# A minibinder against the Escherichia coli DUF4760 domain-containing protein

Target sequence: MQYIESLHTLKQVHRSGKSFRSYVFPCDGCIITDEEMAERRKFQYILNFYERVAVSIREGIYDEKMIKRTSYTTVVETYDIAEPLIKAIRESINSDTTYQEFEWLVRRWKANPLRKNESEFK

Starting binder: NRELKILKTKKKELLADKKSYTTLVFLLSQYMQRLLDLKKKKKKKGESTKEVDKAYKKAKAYYQDMINNDLKPVNEEIKEVDKLIKEVEAAQ

Predicted starting complex, target first:
Amino acid sequence: MQYIESLHTLKQVHRSGKSFRSYVFPCDGCIITDEEMAERRKFQYILNFYERVAVSIREGIYDEKMIKRTSYTTVVETYDIAEPLIKAIRESINSDTTYQEFEWLVRRWKANPLRKNESEFK
Amino acid sequence: NRELKILKTKKKELLADKKSYTTLVFLLSQYMQRLLDLKKKKKKKGESTKEVDKAYKKAKAYYQDMINNDLKPVNEEIKEVDKLIKEVEAAQ
């Protein structure tokens, strides 16, 4: 429920054309609405979800090949949509490591994209 | 060694959660400060601060909720996982 709702919210905001950066750096004099506050928390939820997934893949807890086969497009697309938000967050808190595990996973999968027969070669 | 790997992975996941909650708390505090600055500007212009005061109260409520219901519990979980890791290491 919360994962699906949060992912939907991220994609919905993306389709609307609203700047993800504006959730970190609101315009001068702007007041954040109740809806925007709720959206920001949902963005945090989905980013943290994929950060945890990436950790479990890196540490060998999850079956990477199975997850890649079933979730490649969603994971990569979600990161690409959220990248401006991640960059704004890093800028705001002066950290270049925030969500670095999610980034690591996406870069790893982009370097070796999903292919028809990849699951047959362990 | 599998049990240690699972515990250490859980700790890394909890540390990621903590970093995420700390980030949101920081963003809320920055926003709250900007609202206080906006209030001062409106007072100098003789404008109403009612809307800004309402927004500040809501931001503070979110801030306190994050502290009490997200950050404190994750810190407690990290302490418990750390305790378990040390116990397993000492038994080896």

Every structure and every change in binding described here is computed, not measured.

## The first helix

The first trial puts phenylalanine in place of the binder's Leu27, and incorporating it is predicted to boost affinity. Leucine only grazes the target's Val24, Arg40 and Ser92, whereas the ring settles against Val24, Ile32 and Met37, probably filling a hydrophobic patch more completely. Binder Ser20 and Thr23 also gain contacts, although Gln30 loses its hydrogen bond to target Ser92. This becomes the current lead.

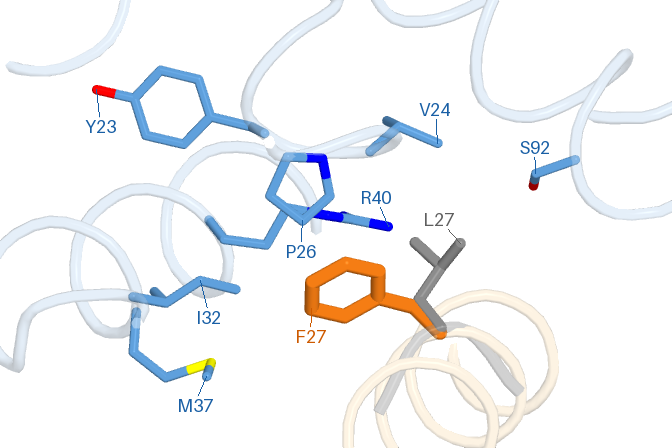
Phenylalanine (orange) in place of Leu27 (gray), with target residues including Val24, Ile32 and Met37 in blue. Only one of the repeated predictions is pictured each time, with dashes for its possible hydrogen bonds; the text goes by what most predictions agree on, which may be fewer bonds.

Histidine in place of Lys12 has a neutral influence on predicted binding. The salt bridge to target Glu59 gives way to a hydrogen bond, and the ring lies against target Val55 and Glu101. The exchange seems roughly even, and Lys12 stays.

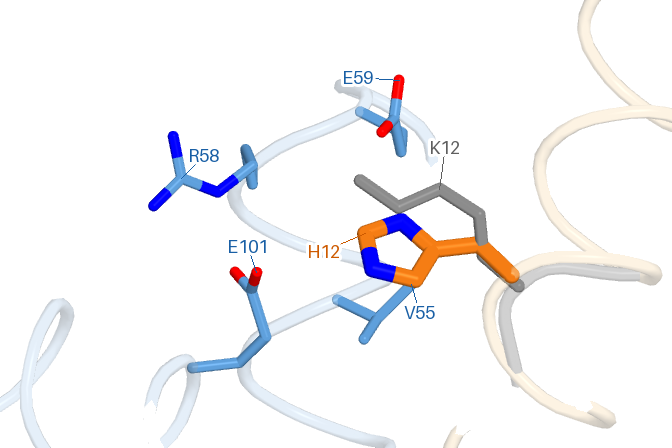
Histidine in place of Lys12, with target Val55, Arg58, Glu59 and Glu101.

The variant with aspartate in place of Thr23 is predicted to bind far worse and is dropped. Threonine hydrogen-bonds to target Gln44 and touches Ile89. With aspartate the binder docks differently, and the new residue bonds to target Tyr45 and the backbone of Gln2 and Tyr3. The original site may accommodate a charge poorly in this sequence context.

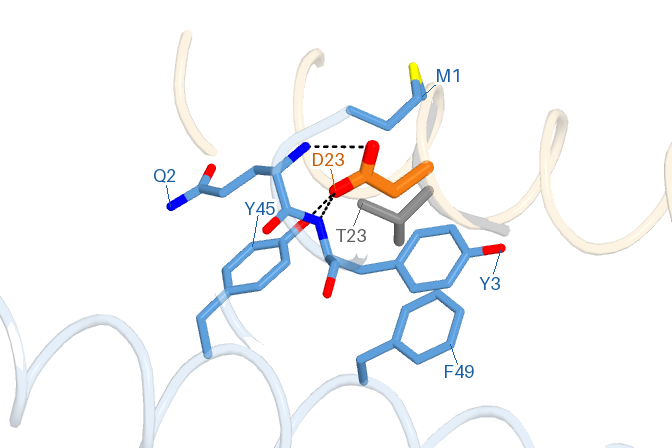
Aspartate in place of Thr23, with the old binder laid onto the new pose near target Gln2, Tyr3 and Tyr45.

Incorporating aspartate in place of Ser20 is predicted to reduce affinity sharply. Both side chains hydrogen-bond to target Gln44 and Tyr99, but a backbone bond to Gln44 and the packing against Tyr99 disappear. The likelier cost is stripping water from a carboxylate in a snug site with no compensating salt bridge. Serine is retained.

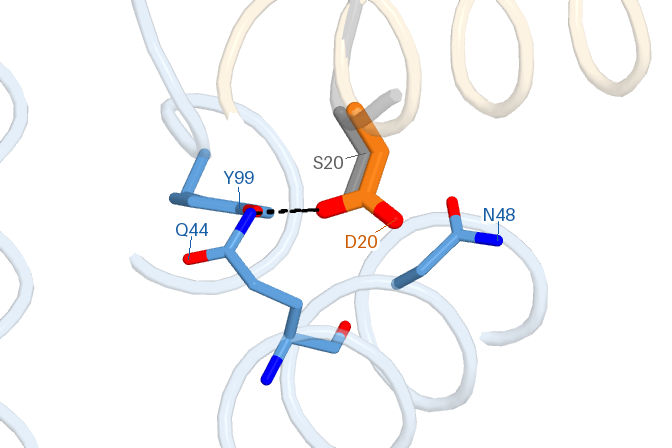
Aspartate in place of Ser20, with target Gln44, Asn48 and Tyr99.

Methionine in place of Phe27 disfavors binding in the model. It keeps hold of target Val24 but lets go of Ile32 and Met37. Since leucine also falls short, hydrophobicity alone seems insufficient here, and the breadth of the ring probably matters. The current lead keeps phenylalanine.

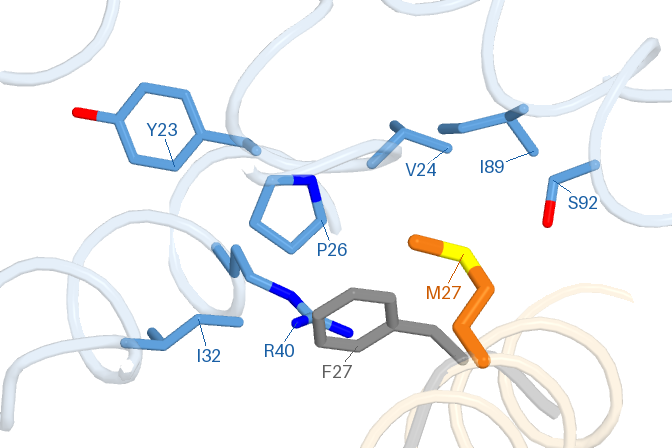
Methionine in place of Phe27, with target residues including Val24, Ile32 and Arg40.

The variant with alanine in place of Thr9 shows no real predicted gain or loss. Alanine still rests on target Glu59 and Ile61, suggesting that a small side chain suffices, although binder Lys5 loses its bond to the Glu59 backbone. The swap is not carried forward.

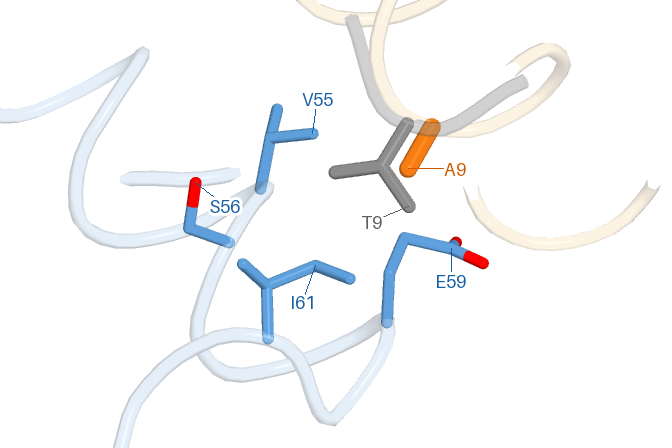
Alanine in place of Thr9, with target Val55, Ser56, Glu59 and Ile61.

## The second helix and the middle of the first

Incorporating aspartate in place of Thr23, isoleucine in place of Val52 and tyrosine in place of Ala55 is predicted to reduce affinity greatly. The pose changes again, with Asp23 beside the target's N-terminus. Binder positions 52 and 55 both give up a light touch on target Ile31: Ile52 finds no lasting partner, and Tyr55 meets target Tyr62 and Asp63. Aspartate alone produces a similar shift, so it is the likely cause, but the other swaps cannot be judged separately. None is kept.

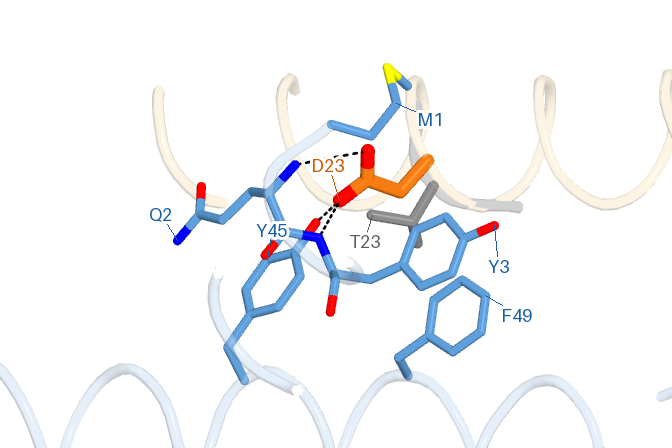
Aspartate in place of Thr23 in the triple swap, with the old binder overlaid on the new pose beside target Met1, Tyr3 and Phe49.

Isoleucine in place of Glu51, on the second helix, leaves predicted binding about the same. Glutamate leans on target Ile31, while isoleucine only brushes it, so the added hydrophobicity apparently goes unused. Glu51 remains.

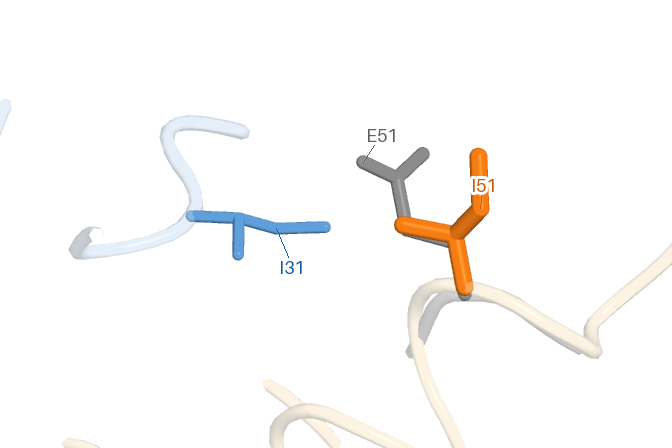
Isoleucine in place of Glu51, with target Ile31.

The variant with lysine in place of Gln30 is a keeper, predicted to bind better, and becomes the current lead. Neither side chain holds a persistent contact with the target from this spot on the first helix, so the contacts do not explain the gain.

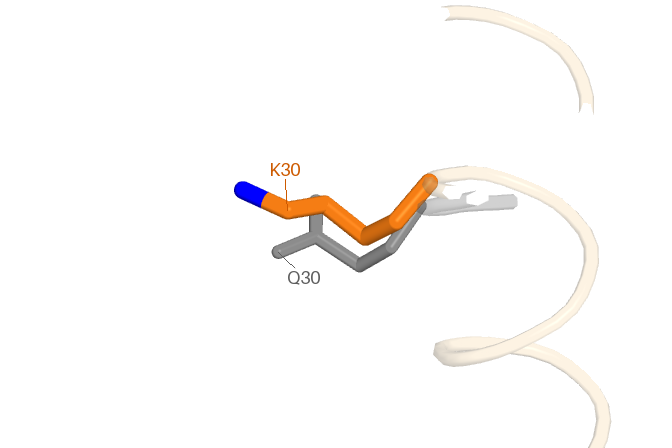
Lysine in place of Gln30, with no target residue near enough to draw.

Incorporating aspartate in place of Thr23, now alongside Lys30, again cuts predicted affinity severely. Threonine's packing against target Ile89 and Ile93 is lost as the binder shifts toward the target's N-terminal residues. Lys30 does not rescue the swap, and it is discarded.

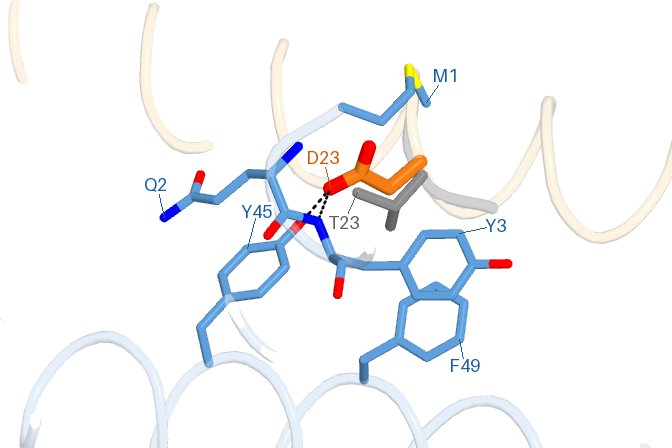
Aspartate in place of Thr23, with the old binder superposed on the new pose by target Met1, Gln2 and Tyr3.

Histidine in place of Tyr31 is computed to disfavor binding. Tyrosine hydrogen-bonds to the backbone of target Ile32 and lies against Ile32 and Met37. Histidine, presumably too short, keeps only the Ile32 packing, and binder Arg34 also loses its polar links to target Pro26 and Asp28. Tyrosine stays.

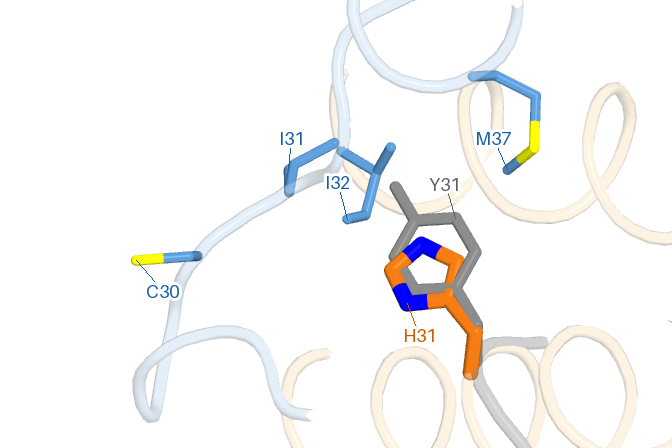
Histidine in place of Tyr31, with target Cys30, Ile31, Ile32 and Met37.

The variant with tryptophan in place of Asp17, tyrosine in place of Leu35 and histidine in place of Lys58 is predicted to bind far worse and is dropped. In the current lead, Asp17 and Lys58 form salt bridges with target Arg52 and Asp34 respectively, while Leu35 skims target Ile31. The variant cannot be placed reliably, so its contacts are unknown. Losing both charge pairs while adding bulk is a plausible cause, but no single swap can be blamed.

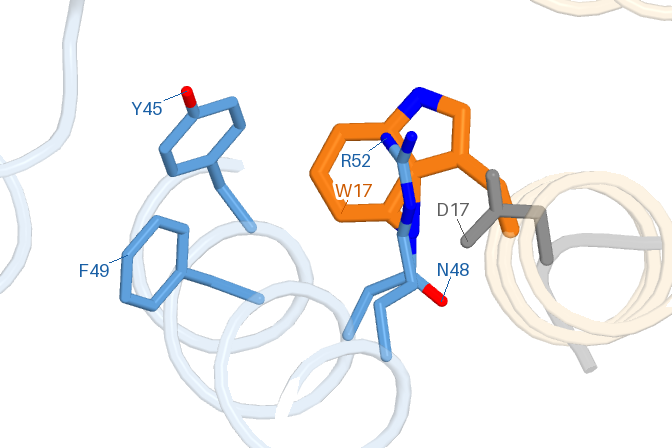
Tryptophan in place of Asp17, with target Tyr45, Asn48, Phe49 and Arg52.

Incorporating glutamine in place of Ala55 is expected to reduce affinity. It makes fuller contact with target Ile31 than alanine does, yet binder Arg34 loses its salt bridge to target Asp28. The longer polar side chain may disturb the fit of this target loop. Alanine is retained.

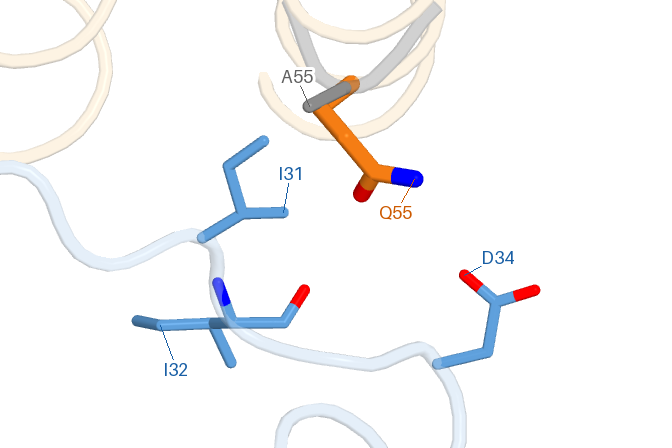
Glutamine in place of Ala55, with target Ile31, Ile32 and Asp34.

## Along the first helix from its N-terminal end

Tyrosine in place of Thr9 disfavors predicted binding. It adds packing against target Val55 and Ser56 and a hydrogen bond to Ser56, but binder Glu13 loses its contacts with those same residues, while gaining a salt bridge to target Arg52. Binder Lys5 also loses its bond to the target backbone, though that happens with alanine too, at no evident cost. Crowding by the ring seems the better explanation, and Thr9 stays.

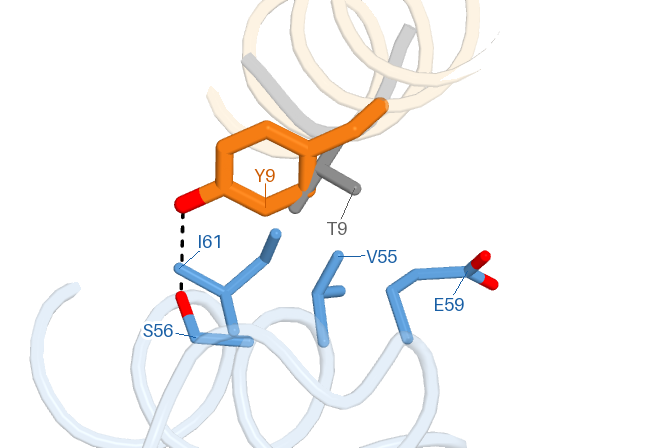
Tyrosine in place of Thr9, with target Val55, Ser56, Glu59 and Ile61.

The variant with leucine in place of Ile6 is predicted to bind about equally well. Leucine sits more firmly on target Ile61, while binder Arg34 loses links to target Cys27 and Asp28. These effects may cancel, and the current lead is unchanged.

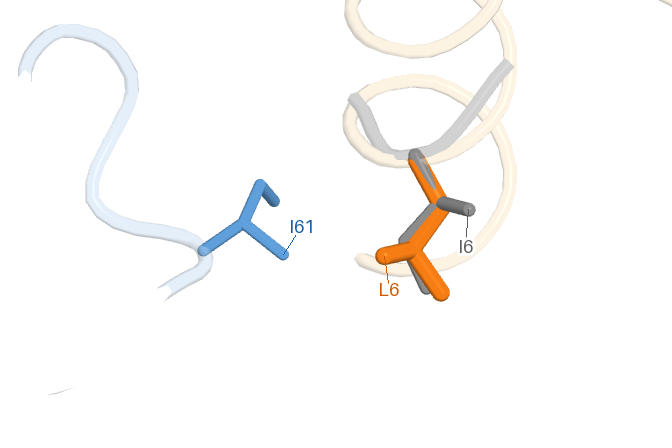
Leucine in place of Ile6, with target Ile61.

Incorporating isoleucine in place of Glu13, aspartate in place of Thr23 and glutamate in place of Leu24 is predicted to boost affinity, and all three are kept. Ile13 preserves the packing against target Arg52 and Val55 but gives up the hydrogen bond to Ser56. Where Leu24 merely rests on target Arg40 and Gln44, Glu24 forms a salt bridge with the former and a hydrogen bond with the latter. Asp23 now stays at the original site, touching target Ile93 and bonding to Thr98, and binder Lys30 reaches the backbone of target Ser92. Glu24 may anchor the pose enough to accommodate Asp23, but no trial isolates that effect.

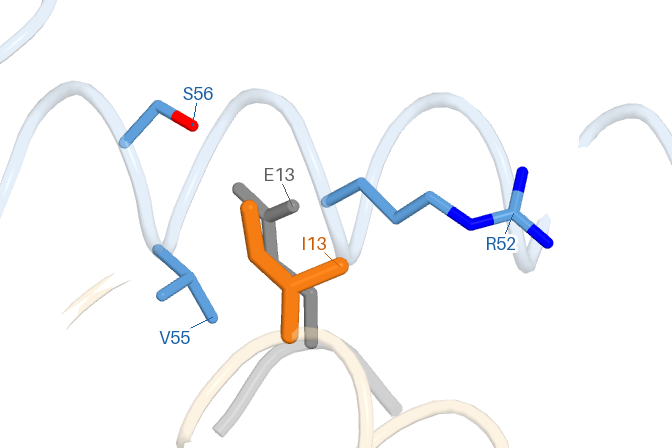
Isoleucine in place of Glu13, with target Arg52, Val55 and Ser56.

## The whole interface

The best design carries Ile13, Asp23, Glu24, Phe27 and Lys30. It is predicted to bind far better than the starting binder, and its interface is modelled with confidence.

Final binder: NRELKILKTKKKILLADKKSYTDEVFFLSKYMQRLLDLKKKKKKKGESTKEVDKAYKKAKAYYQDMINNDLKPVNEEIKEVDKLIKEVEAAQ

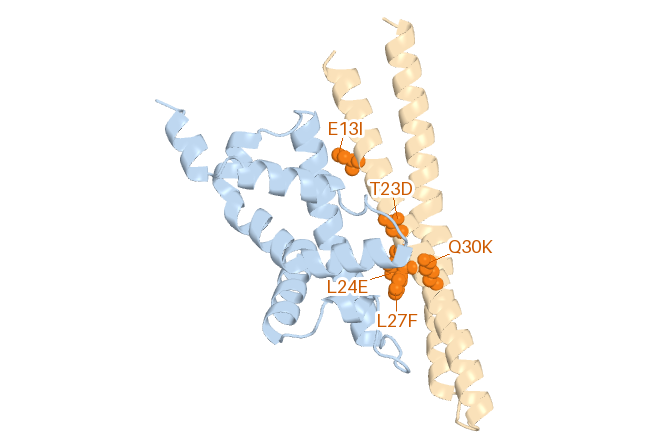
The final complex, with the target pale blue, the binder pale orange and the changed side chains as orange spheres.

The predictions favor a binder whose first helix does most of the work. It needs broad aromatics at 27 and 31: phenylalanine covering target Val24 and Ile32, and tyrosine reaching the Ile32 backbone. Complementary charges line the interface, with binder Lys12, Asp17, Glu24 and Lys58 facing target Glu59, Arg52, Arg40 and Asp34 respectively, although histidine serves about as well at 12. Lysine is preferred to glutamine at 30, and small side chains suit 9, 20 and 55.

The models argue against a bulky ring at 9, aspartate at 20, leucine or methionine at 27, histidine at 31 and glutamine at 55. Aspartate at 23 depends on its company: it appears in a favored design only with Ile13 and Glu24, and in every other trial it comes with a different pose and much weaker predicted binding.